# Changing a minibinder against an Activator of Hsp90 ATPase homologue domain

The target was Activator of Hsp90 ATPase homologue 1/2-like C-terminal domain-containing protein.

Target sequence: MSLAPIVHELRLACPVEVAFDTYVDRIGEWWPPGYADDARSFTGLVVEPVVGGRVVASHGADERVWGRVTLWERATHLAHTFTPGQPPGRASLVRVDLRPSATGTAVRFEHGGWAPGSERVRSRFTGWPRILSRYAHLAEHPDPEK

Starting binder: MKEEILKFLKEELEERKEYYEDPEELYEAALMTMLSDAESKFPDWEELSDEEFEEVYDRFEEYLKERLKELLKER

Predicted complex (target, then binder):
Amino acid sequence: MSLAPIVHELRLACPVEVAFDTYVDRIGEWWPPGYADDARSFTGLVVEPVVGGRVVASHGADERVWGRVTLWERATHLAHTFTPGQPPGRASLVRVDLRPSATGTAVRFEHGGWAPGSERVRSRFTGWPRILSRYAHLAEHPDPEK
Amino acid sequence: MKEEILKFLKEELEERKEYYEDPEELYEAALMTMLSDAESKFPDWEELSDEEFEEVYDRFEEYLKERLKELLKER
């Protein structure tokens, strides 16, 4: 029996294109430094916008590849592998599905792709609500500039 | 290699704790990130068995829970 993904559903008051672009183009702004490899030196996070593209956290000149893009359909679907917090040689999968709604955008965030025997590993990923709340806020308030 | 990784994790936790406003946030973040950072610091990381990985993780989590209790009493 396979492990179900961790699921978080968001309702964002913004157009779907803004929700998608904020997620992928501004992830380095909303990802909390404390949830990177080392908060003291974290300088950025980038998702390369193509299947096979890297998900890369920067600590100054030091690049740490967190995963690779496996699905890229602008404003609809994206997915990438995710290796942080995994045993050696294992990866999980982050998937984000977006659709327009009457009041903005419905977003479904999934962290899954669990290998057999990953029950304990899966149980340790309890920080997504804090991470995703920063995303949601930025998507709904993209620029305080006047 | 388990003991060395665990020592690294405990020492780094003490250095990093001031970067979090909320001890519960530290707990969540540490479980997610610090083994990933250890991977970059230990050349033989790929040689850990699943059992060794889980032992290190369990022992670090136990330490972290005790440290969280201490930090919450301060605030």
């Amino acid at each position: 029996m396979s492990l179900a993904p961790i699921v978080h559903e968001l309702r964002l008051a913004c157009p779907v294109e803004v929700a998608f672009d904020t997620y992928v183009d501004r992830i380095g702004e909303w990802w909390p430094p404390g949830y990177a490899d080392d908060a003291r030196s974290f300088t950025g996070l980038v998702v390369e916008p193509v299947v096979g593209g890297r998900v890369v956290a920067s600590h100054g000149a030091d690049e740490r590849v967190w995963g690779r893009v496996t699905l890229w359909e602008r404003a609809t679907h994206l997915a990438h592998t995710f290796t942080p917090g995994q045993p050696p040689g294992r990866a999980s999968l982050v998937r984000v599905d977006l659709r327009p709604s009457a009041t903005g955008t419905a977003v479904r965030f999934e962290h899954g792709g669990w290998a057999p025997g990953s029950e304990r590993v899966r149980s340790r990923f309890t920080g997504w609500p804090r991470i995703l709340s920063r995303y949601a806020h930025l998507a709904e308030h993209p620029d305080p500039e006047k | 290699m388990k003991e060395e990784i665990l020592k690294f994790l405990k020492e780094e936790l003490e250095e990093r704790k001031e970067y979090y406003e909320d001890p519960e946030e530290l707990y969540e973040a540490a479980l997610m990130t610090m083994l990933s950072d250890a991977e970059s610091k230990f050349p033989d990381w790929e040689e850990l068995s699943d059992e060794e990985f889980e032992e290190v993780y369990d022992r670090f989590e136990e330490y972290l829970k005790e440290r969280l209790k201490e930090l919450l009493k301060e605030r």

Every structure and outcome here was computed, with a predicted interface deciding each result rather than an experiment.

The first mutant changed the binder's Glu28 to Ser, Met32 to Gln and Trp45 to Lys, and predicted affinity was about the same. On helix 2, Ser28 gave up a salt bridge to target Arg130 but added hydrogen bonds, while Gln32 kept only part of methionine's contact with a hydrophobic target patch. Loop residue 45 let go of target Pro88. Gains may have offset losses, and the starting design remained the current lead.

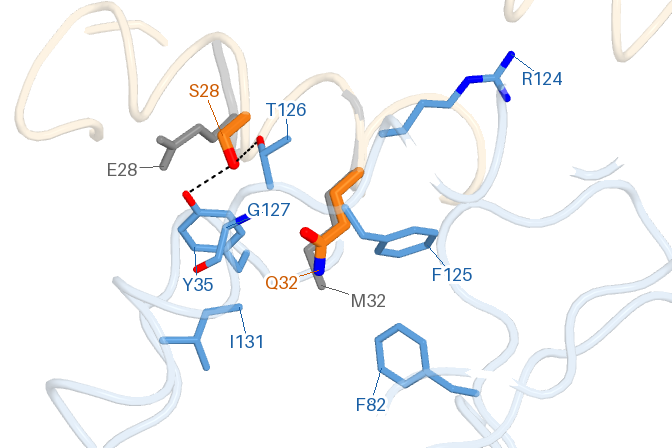
Met32 to Gln and Glu28 to Ser, with old side chains in gray, new ones in orange and target residues, including Tyr35 and Phe125, in blue. Only one of the repeated predictions is pictured each time, with dashes for its possible hydrogen bonds; some don't hold up in repeat predictions, and the text doesn't count them.

Changing Glu28 to Tyr and Phe53 to Asp was predicted to be very damaging. No reliable complex emerged, so the new contacts are unknown. Phe53, on helix 3, had rested against target Gln86 and Pro87, a surface that a small, charged aspartate may cover poorly.

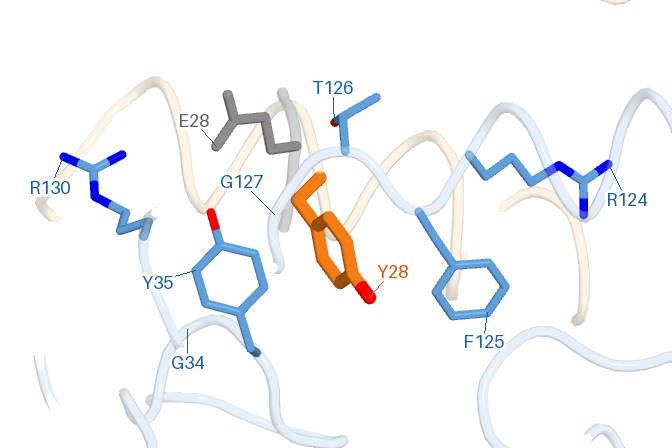
Glu28 to Tyr, near target Tyr35 and Arg130.

With Tyr19 to Met, Thr33 to Ser and Ser40 to Tyr, the modelled interface improved. Met19 on helix 1 reached target Ala39 as well as Arg40. On helix 2, Ser33 hydrogen-bonded to the backbone of target Gly34 and Ala36, where threonine had offered only packing, and Tyr40 lay against target Arg64, which serine had hardly reached. Any of these could have helped, and all three entered the current lead.

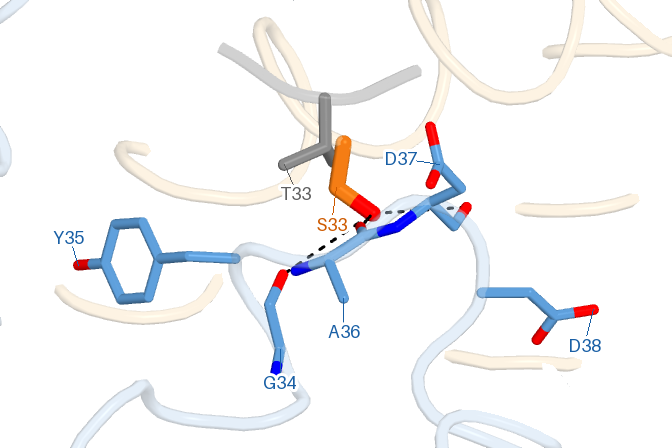
Thr33 to Ser, beside target Gly34, Tyr35 and Ala36.

Next came Met19 to Tyr, Met32 to Glu and Asp37 to Glu, and predicted affinity was lower. Position 19 kept its partners, but Glu32 lost target Phe82 and placed a charge against Phe125. Binder Glu37 retained the salt bridge to target Arg64 while sitting close to the negative charges of both target Asp37 and Asp38. Poorly placed charge is a plausible cause.

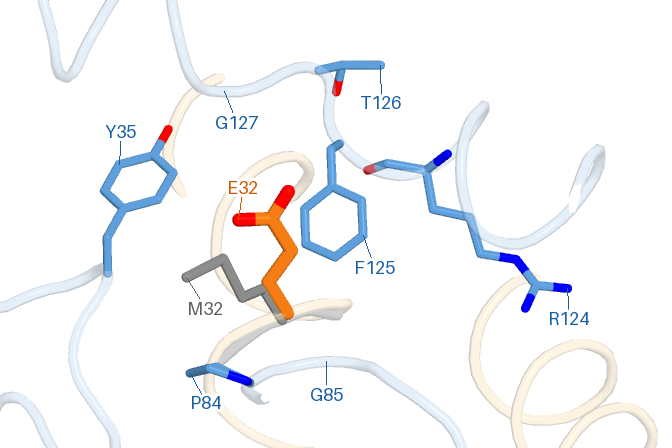
Met32 to Glu, among target Tyr35, Pro84 and Phe125.

Ser33 to Asp with Phe53 to Gln was expected to hurt badly. The binder could not be placed with confidence, leaving no new contacts to inspect. The changes put an acid where serine had bonded to the target backbone and removed the ring that had covered target Gln86 and Pro87; either could have mattered.

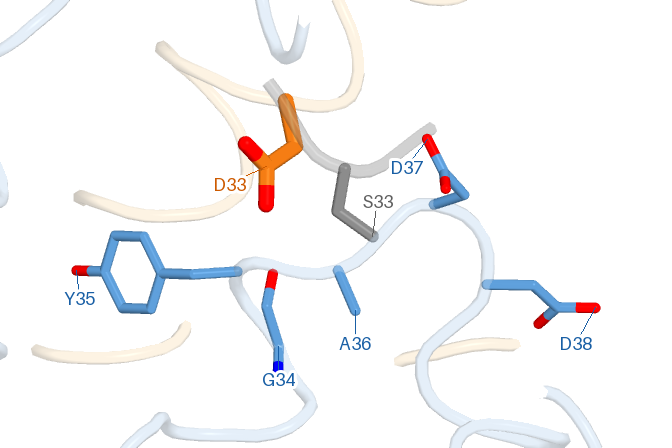
Ser33 to Asp, by the target loop from Gly34 to Asp38.

Glu24 to Ala and Asp58 to Glu were predicted to be tolerated, leaving the current lead in place. Position 24 only grazed target Arg130 before and after, and the longer acid at 58 on helix 3 kept its salt bridge to target Arg120. Binder Glu54 lost its own bridge to that arginine without evident cost.

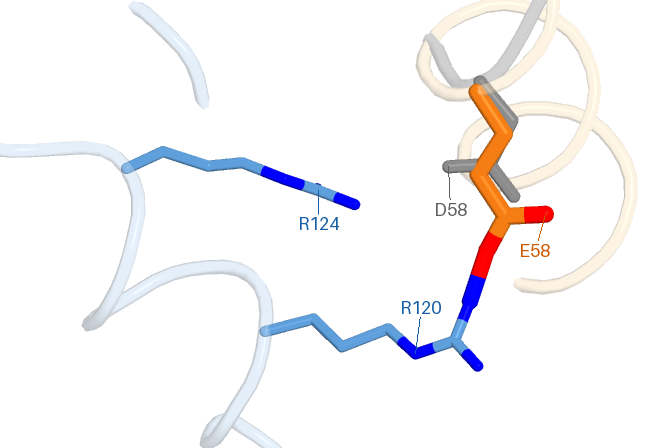
Asp58 to Glu, with target Arg120 and Arg124.

The mutant carrying Glu28 to Gln and Ser33 to Trp was about level by the score and was not kept. Gln28 lost the salt bridge to target Arg130 and hydrogen-bonded to Thr126 instead of Tyr35. Trp33 traded serine's bonds to the backbone for broad packing that included target Trp31, Trp66 and Phe82, perhaps making up for the missing polar contacts.

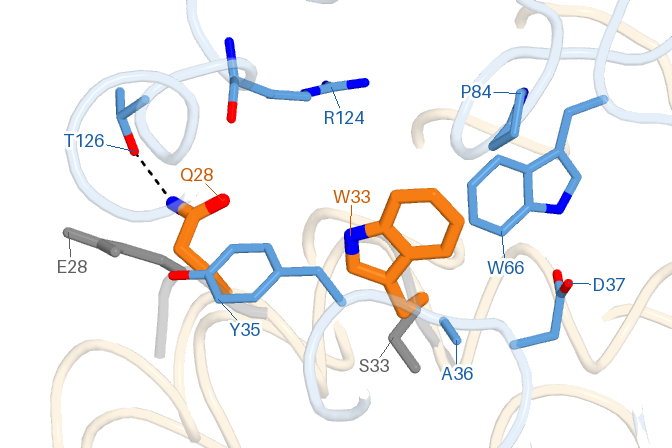
Ser33 to Trp and Glu28 to Gln, near target Tyr35, Trp66 and Thr126.

Met19 to Tyr with Glu46 to Trp left predicted affinity essentially unchanged, so the current lead stood. Tyr19 touched target Ala39 and Arg40, as methionine had. In a binder loop, Trp46 settled against target Pro88, which glutamate had only brushed, but the extra contact brought no net gain.

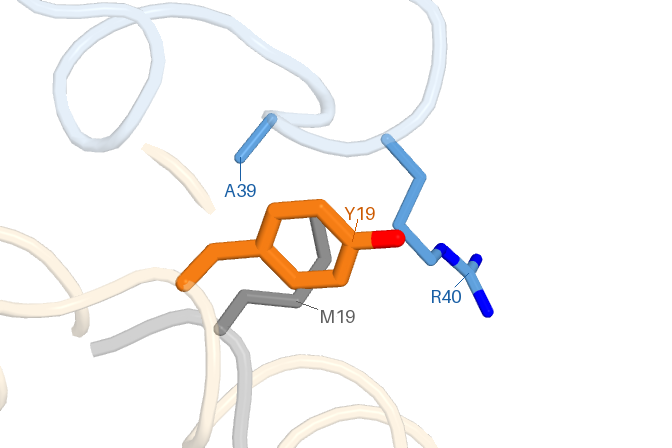
Met19 to Tyr, beside target Ala39 and Arg40.

Ala29 to Gly, Leu35 to Phe and Trp45 to Tyr were together predicted to be advantageous, and this became the current lead. Gly29 made less contact with target Tyr35 than alanine had, position 35 still had no consistent partner, and Tyr45 stayed on target Pro88. Binder Met32 gained a backbone hydrogen bond to target Gly85. Losing a methyl group may have let helix 2 settle differently, though the contacts offer no clear explanation.

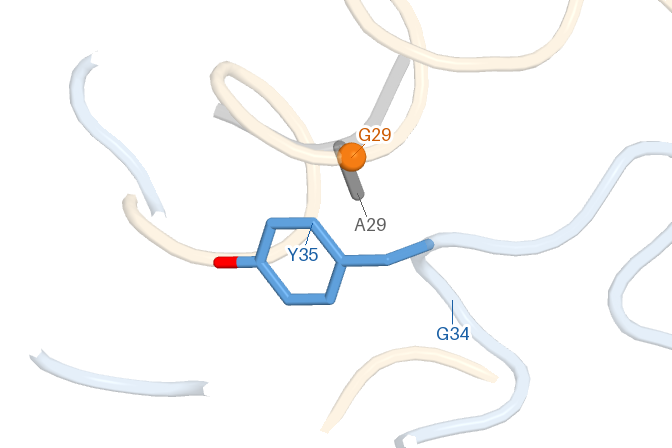
Ala29 to Gly, next to target Gly34 and Tyr35.

After Arg16 to Asn, Gly29 to Met and Phe53 to Tyr, the modelled interface deteriorated. On helix 1, Asn16 offered target Asp38 a hydrogen bond in place of arginine's salt bridge and packing. Met29 added bulk against target Gly34 and Tyr35, while Tyr53 kept phenylalanine's partners. The lost charge pair or the added bulk may be responsible.

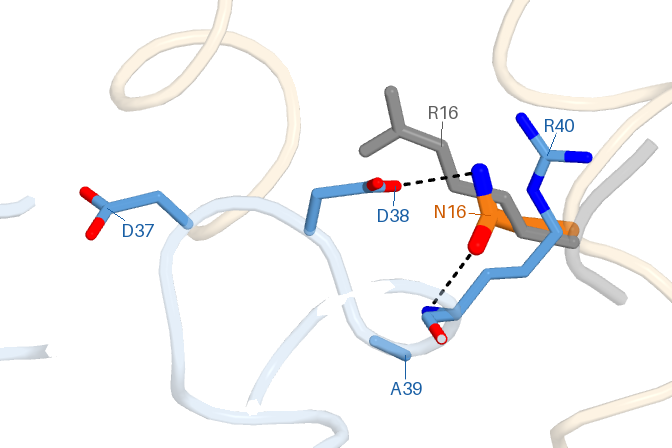
Arg16 to Asn, by target Asp37, Asp38 and Arg40.

Pairing Met19 to Tyr with Tyr57 to Met gave much higher predicted affinity, and both changes joined the current lead. Neither position switched partners: 19 stayed on target Ala39 and Arg40, and 57, on helix 3, on target Arg124. Elsewhere, binder Leu31 reached Arg124 and binder Glu28 regained its bridge to target Arg130. Because earlier mutants with Met19 to Tyr had shown no gain, the flexible Met57 may have mattered more, but it was never tested alone.

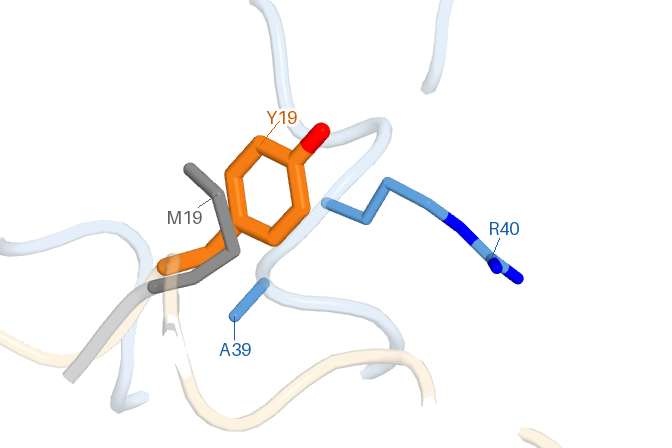
Met19 to Tyr, shown with target Ala39 and Arg40.

The combination of Glu28 to Gln, Tyr40 to Ser and Glu54 to Tyr was far inferior by the score. Gln28 lost the bridge to target Arg130, Ser40 scarcely reached target Arg64, and Tyr54 on helix 3 gave up salt bridges to target Arg120 and Arg124 while gaining packing. Gln28 had been tolerated in another combination, which points more toward the other two changes.

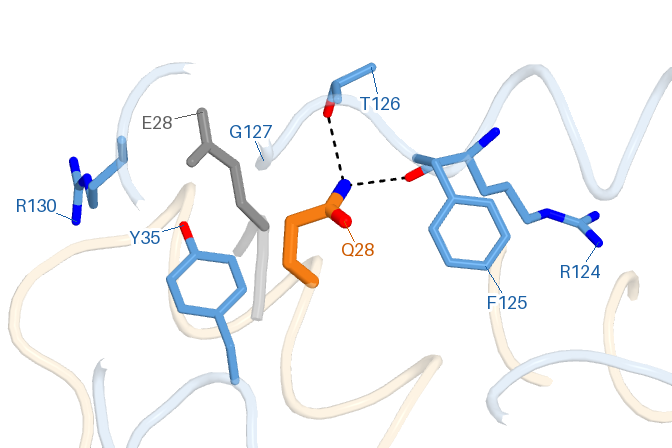
Glu28 to Gln, among target Tyr35, Thr126 and Arg130.

Changing both Glu25 and Glu28 to Asn was expected to hurt. Asn25 replaced packing against target Tyr35 with hydrogen bonds to it and to Arg130. Asn28 bonded to target Thr126 but lost the Tyr35 hydrogen bond and the Arg130 salt bridge. Removing two negative charges near that arginine may have cost more than the shorter amides returned.

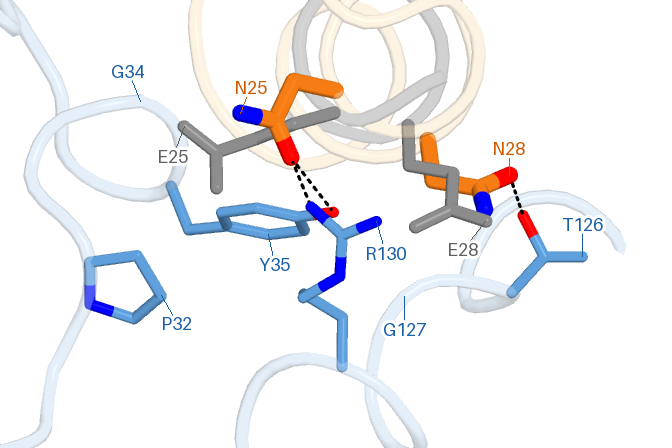
Glu28 to Asn and Glu25 to Asn, near target Tyr35, Thr126 and Arg130.

With Gly29 to Met and Leu31 to Phe, the modelled interface deteriorated sharply. Met29 again pressed on target Gly34 and Tyr35, and Phe31 touched target Arg124 as leucine had. Binder Arg16 lost its bridge to target Asp38, and binder Met32 lost target Trp31, suggesting that extra bulk on helix 2 disturbed the wider fit.

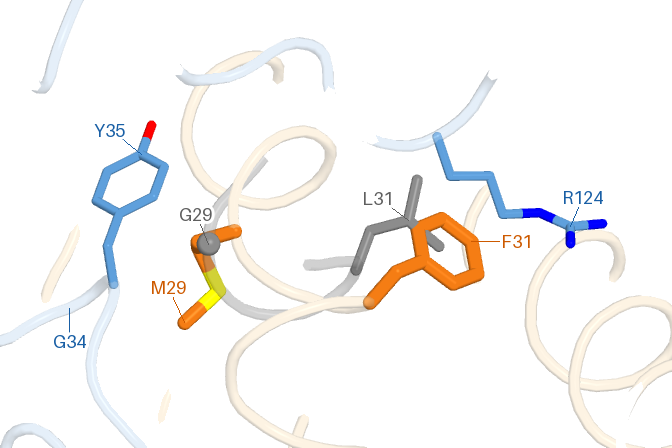
Gly29 to Met and Leu31 to Phe, with target Gly34, Tyr35 and Arg124.

Ser36 to Thr, Phe53 to Met and Glu54 to Tyr gave much lower predicted affinity. Thr36 touched target Asp37 but lost serine's hydrogen bond to the Gly85 backbone. Met53 made no lasting contact where the ring had met target Gln86 and Pro87, and Tyr54 again gave up both salt bridges. Helix 3 probably lost much of its hold.

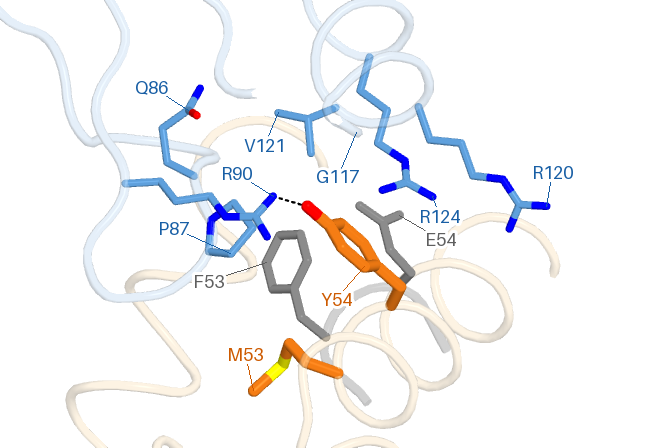
Glu54 to Tyr and Phe53 to Met, near target Gln86, Pro87, Arg120 and Arg124.

Glu28 to Leu, Ser36 to Tyr and Asp50 to Tyr were predicted to be damaging as a set. Leu28 kept packing against target Tyr35 but lost glutamate's polar bonds. Tyr36 left target Gly85 for a surface including Trp66 and Pro84, and Tyr50 on helix 3 lay against target Arg90 instead of pairing with its charge. More packing apparently did not repay these losses.

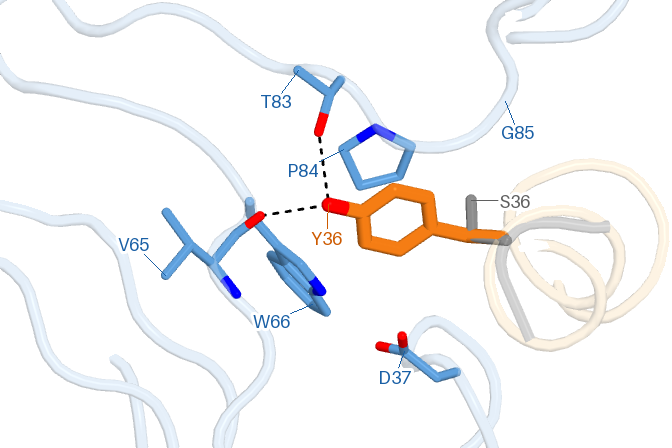
Ser36 to Tyr, among target Trp66, Thr83, Pro84 and Gly85.

Arg16 to Asn with Tyr40 to Lys was markedly inferior by the score. Asn16 again replaced the salt bridge to target Asp38 with a hydrogen bond. Lys40 found a bridge to target Asp62 but put a positive charge beside Arg64, where the neutral ring had rested. Lost attraction and new repulsion may both have contributed.

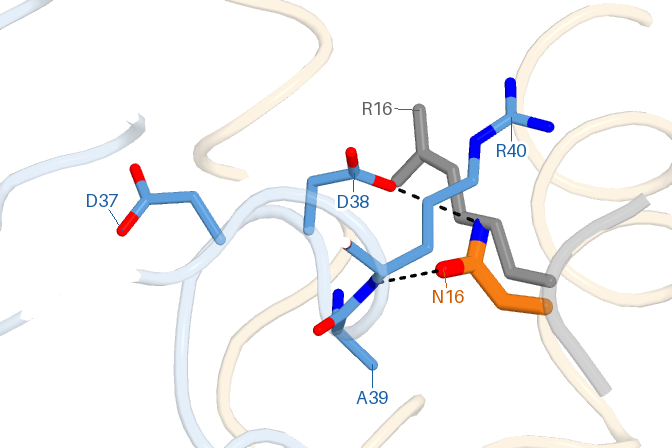
Arg16 to Asn, alongside the target loop from Asp37 to Arg40.

The best design overall was the one made by Met19 to Tyr and Tyr57 to Met, with a confidently modelled interface and far higher predicted affinity than the start. With Tyr19 restored, its net changes were Ala29 to Gly, Thr33 to Ser, Leu35 to Phe, Ser40 to Tyr, Trp45 to Tyr and Tyr57 to Met.

Final binder: MKEEILKFLKEELEERKEYYEDPEELYEGALMSMFSDAEYKFPDYEELSDEEFEEVMDRFEEYLKERLKELLKER

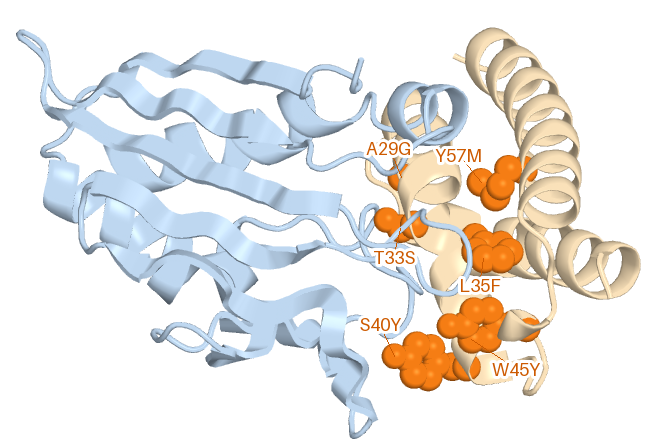
The final complex, with the target in pale blue, the binder in pale orange and side chains that differ from the start as orange spheres.

Since changes always came in groups, the preferences at each position are inferences. At the centre, the predictions favored a hydrophobic binder Met32 in the patch formed by target Trp31, Tyr35, Phe82, Phe125, Trp128 and Ile131. Around it they favored a tiny Gly29, and Ser33 and Ser36 bonding to the target backbone, although Gln32 and Trp33 were each tolerated in one combination. Further packing came from binder Phe53 on target Gln86 and Pro87, and from the uncharged binder Tyr19, Tyr40 and Met57 on target Arg40, Arg64 and Arg124, respectively.

The predictions also favored matched charges: binder Arg16 against target Asp38, and acids at binder positions 28, 50, 54 and 58 facing the target's arginines, with the one at 28 sometimes dispensable. They disfavored mutants that replaced Phe53, put a bulky residue at 29, introduced an acid at 32 or 33, placed lysine beside target Arg64, or traded the salt bridges of helix 3 for aromatic packing.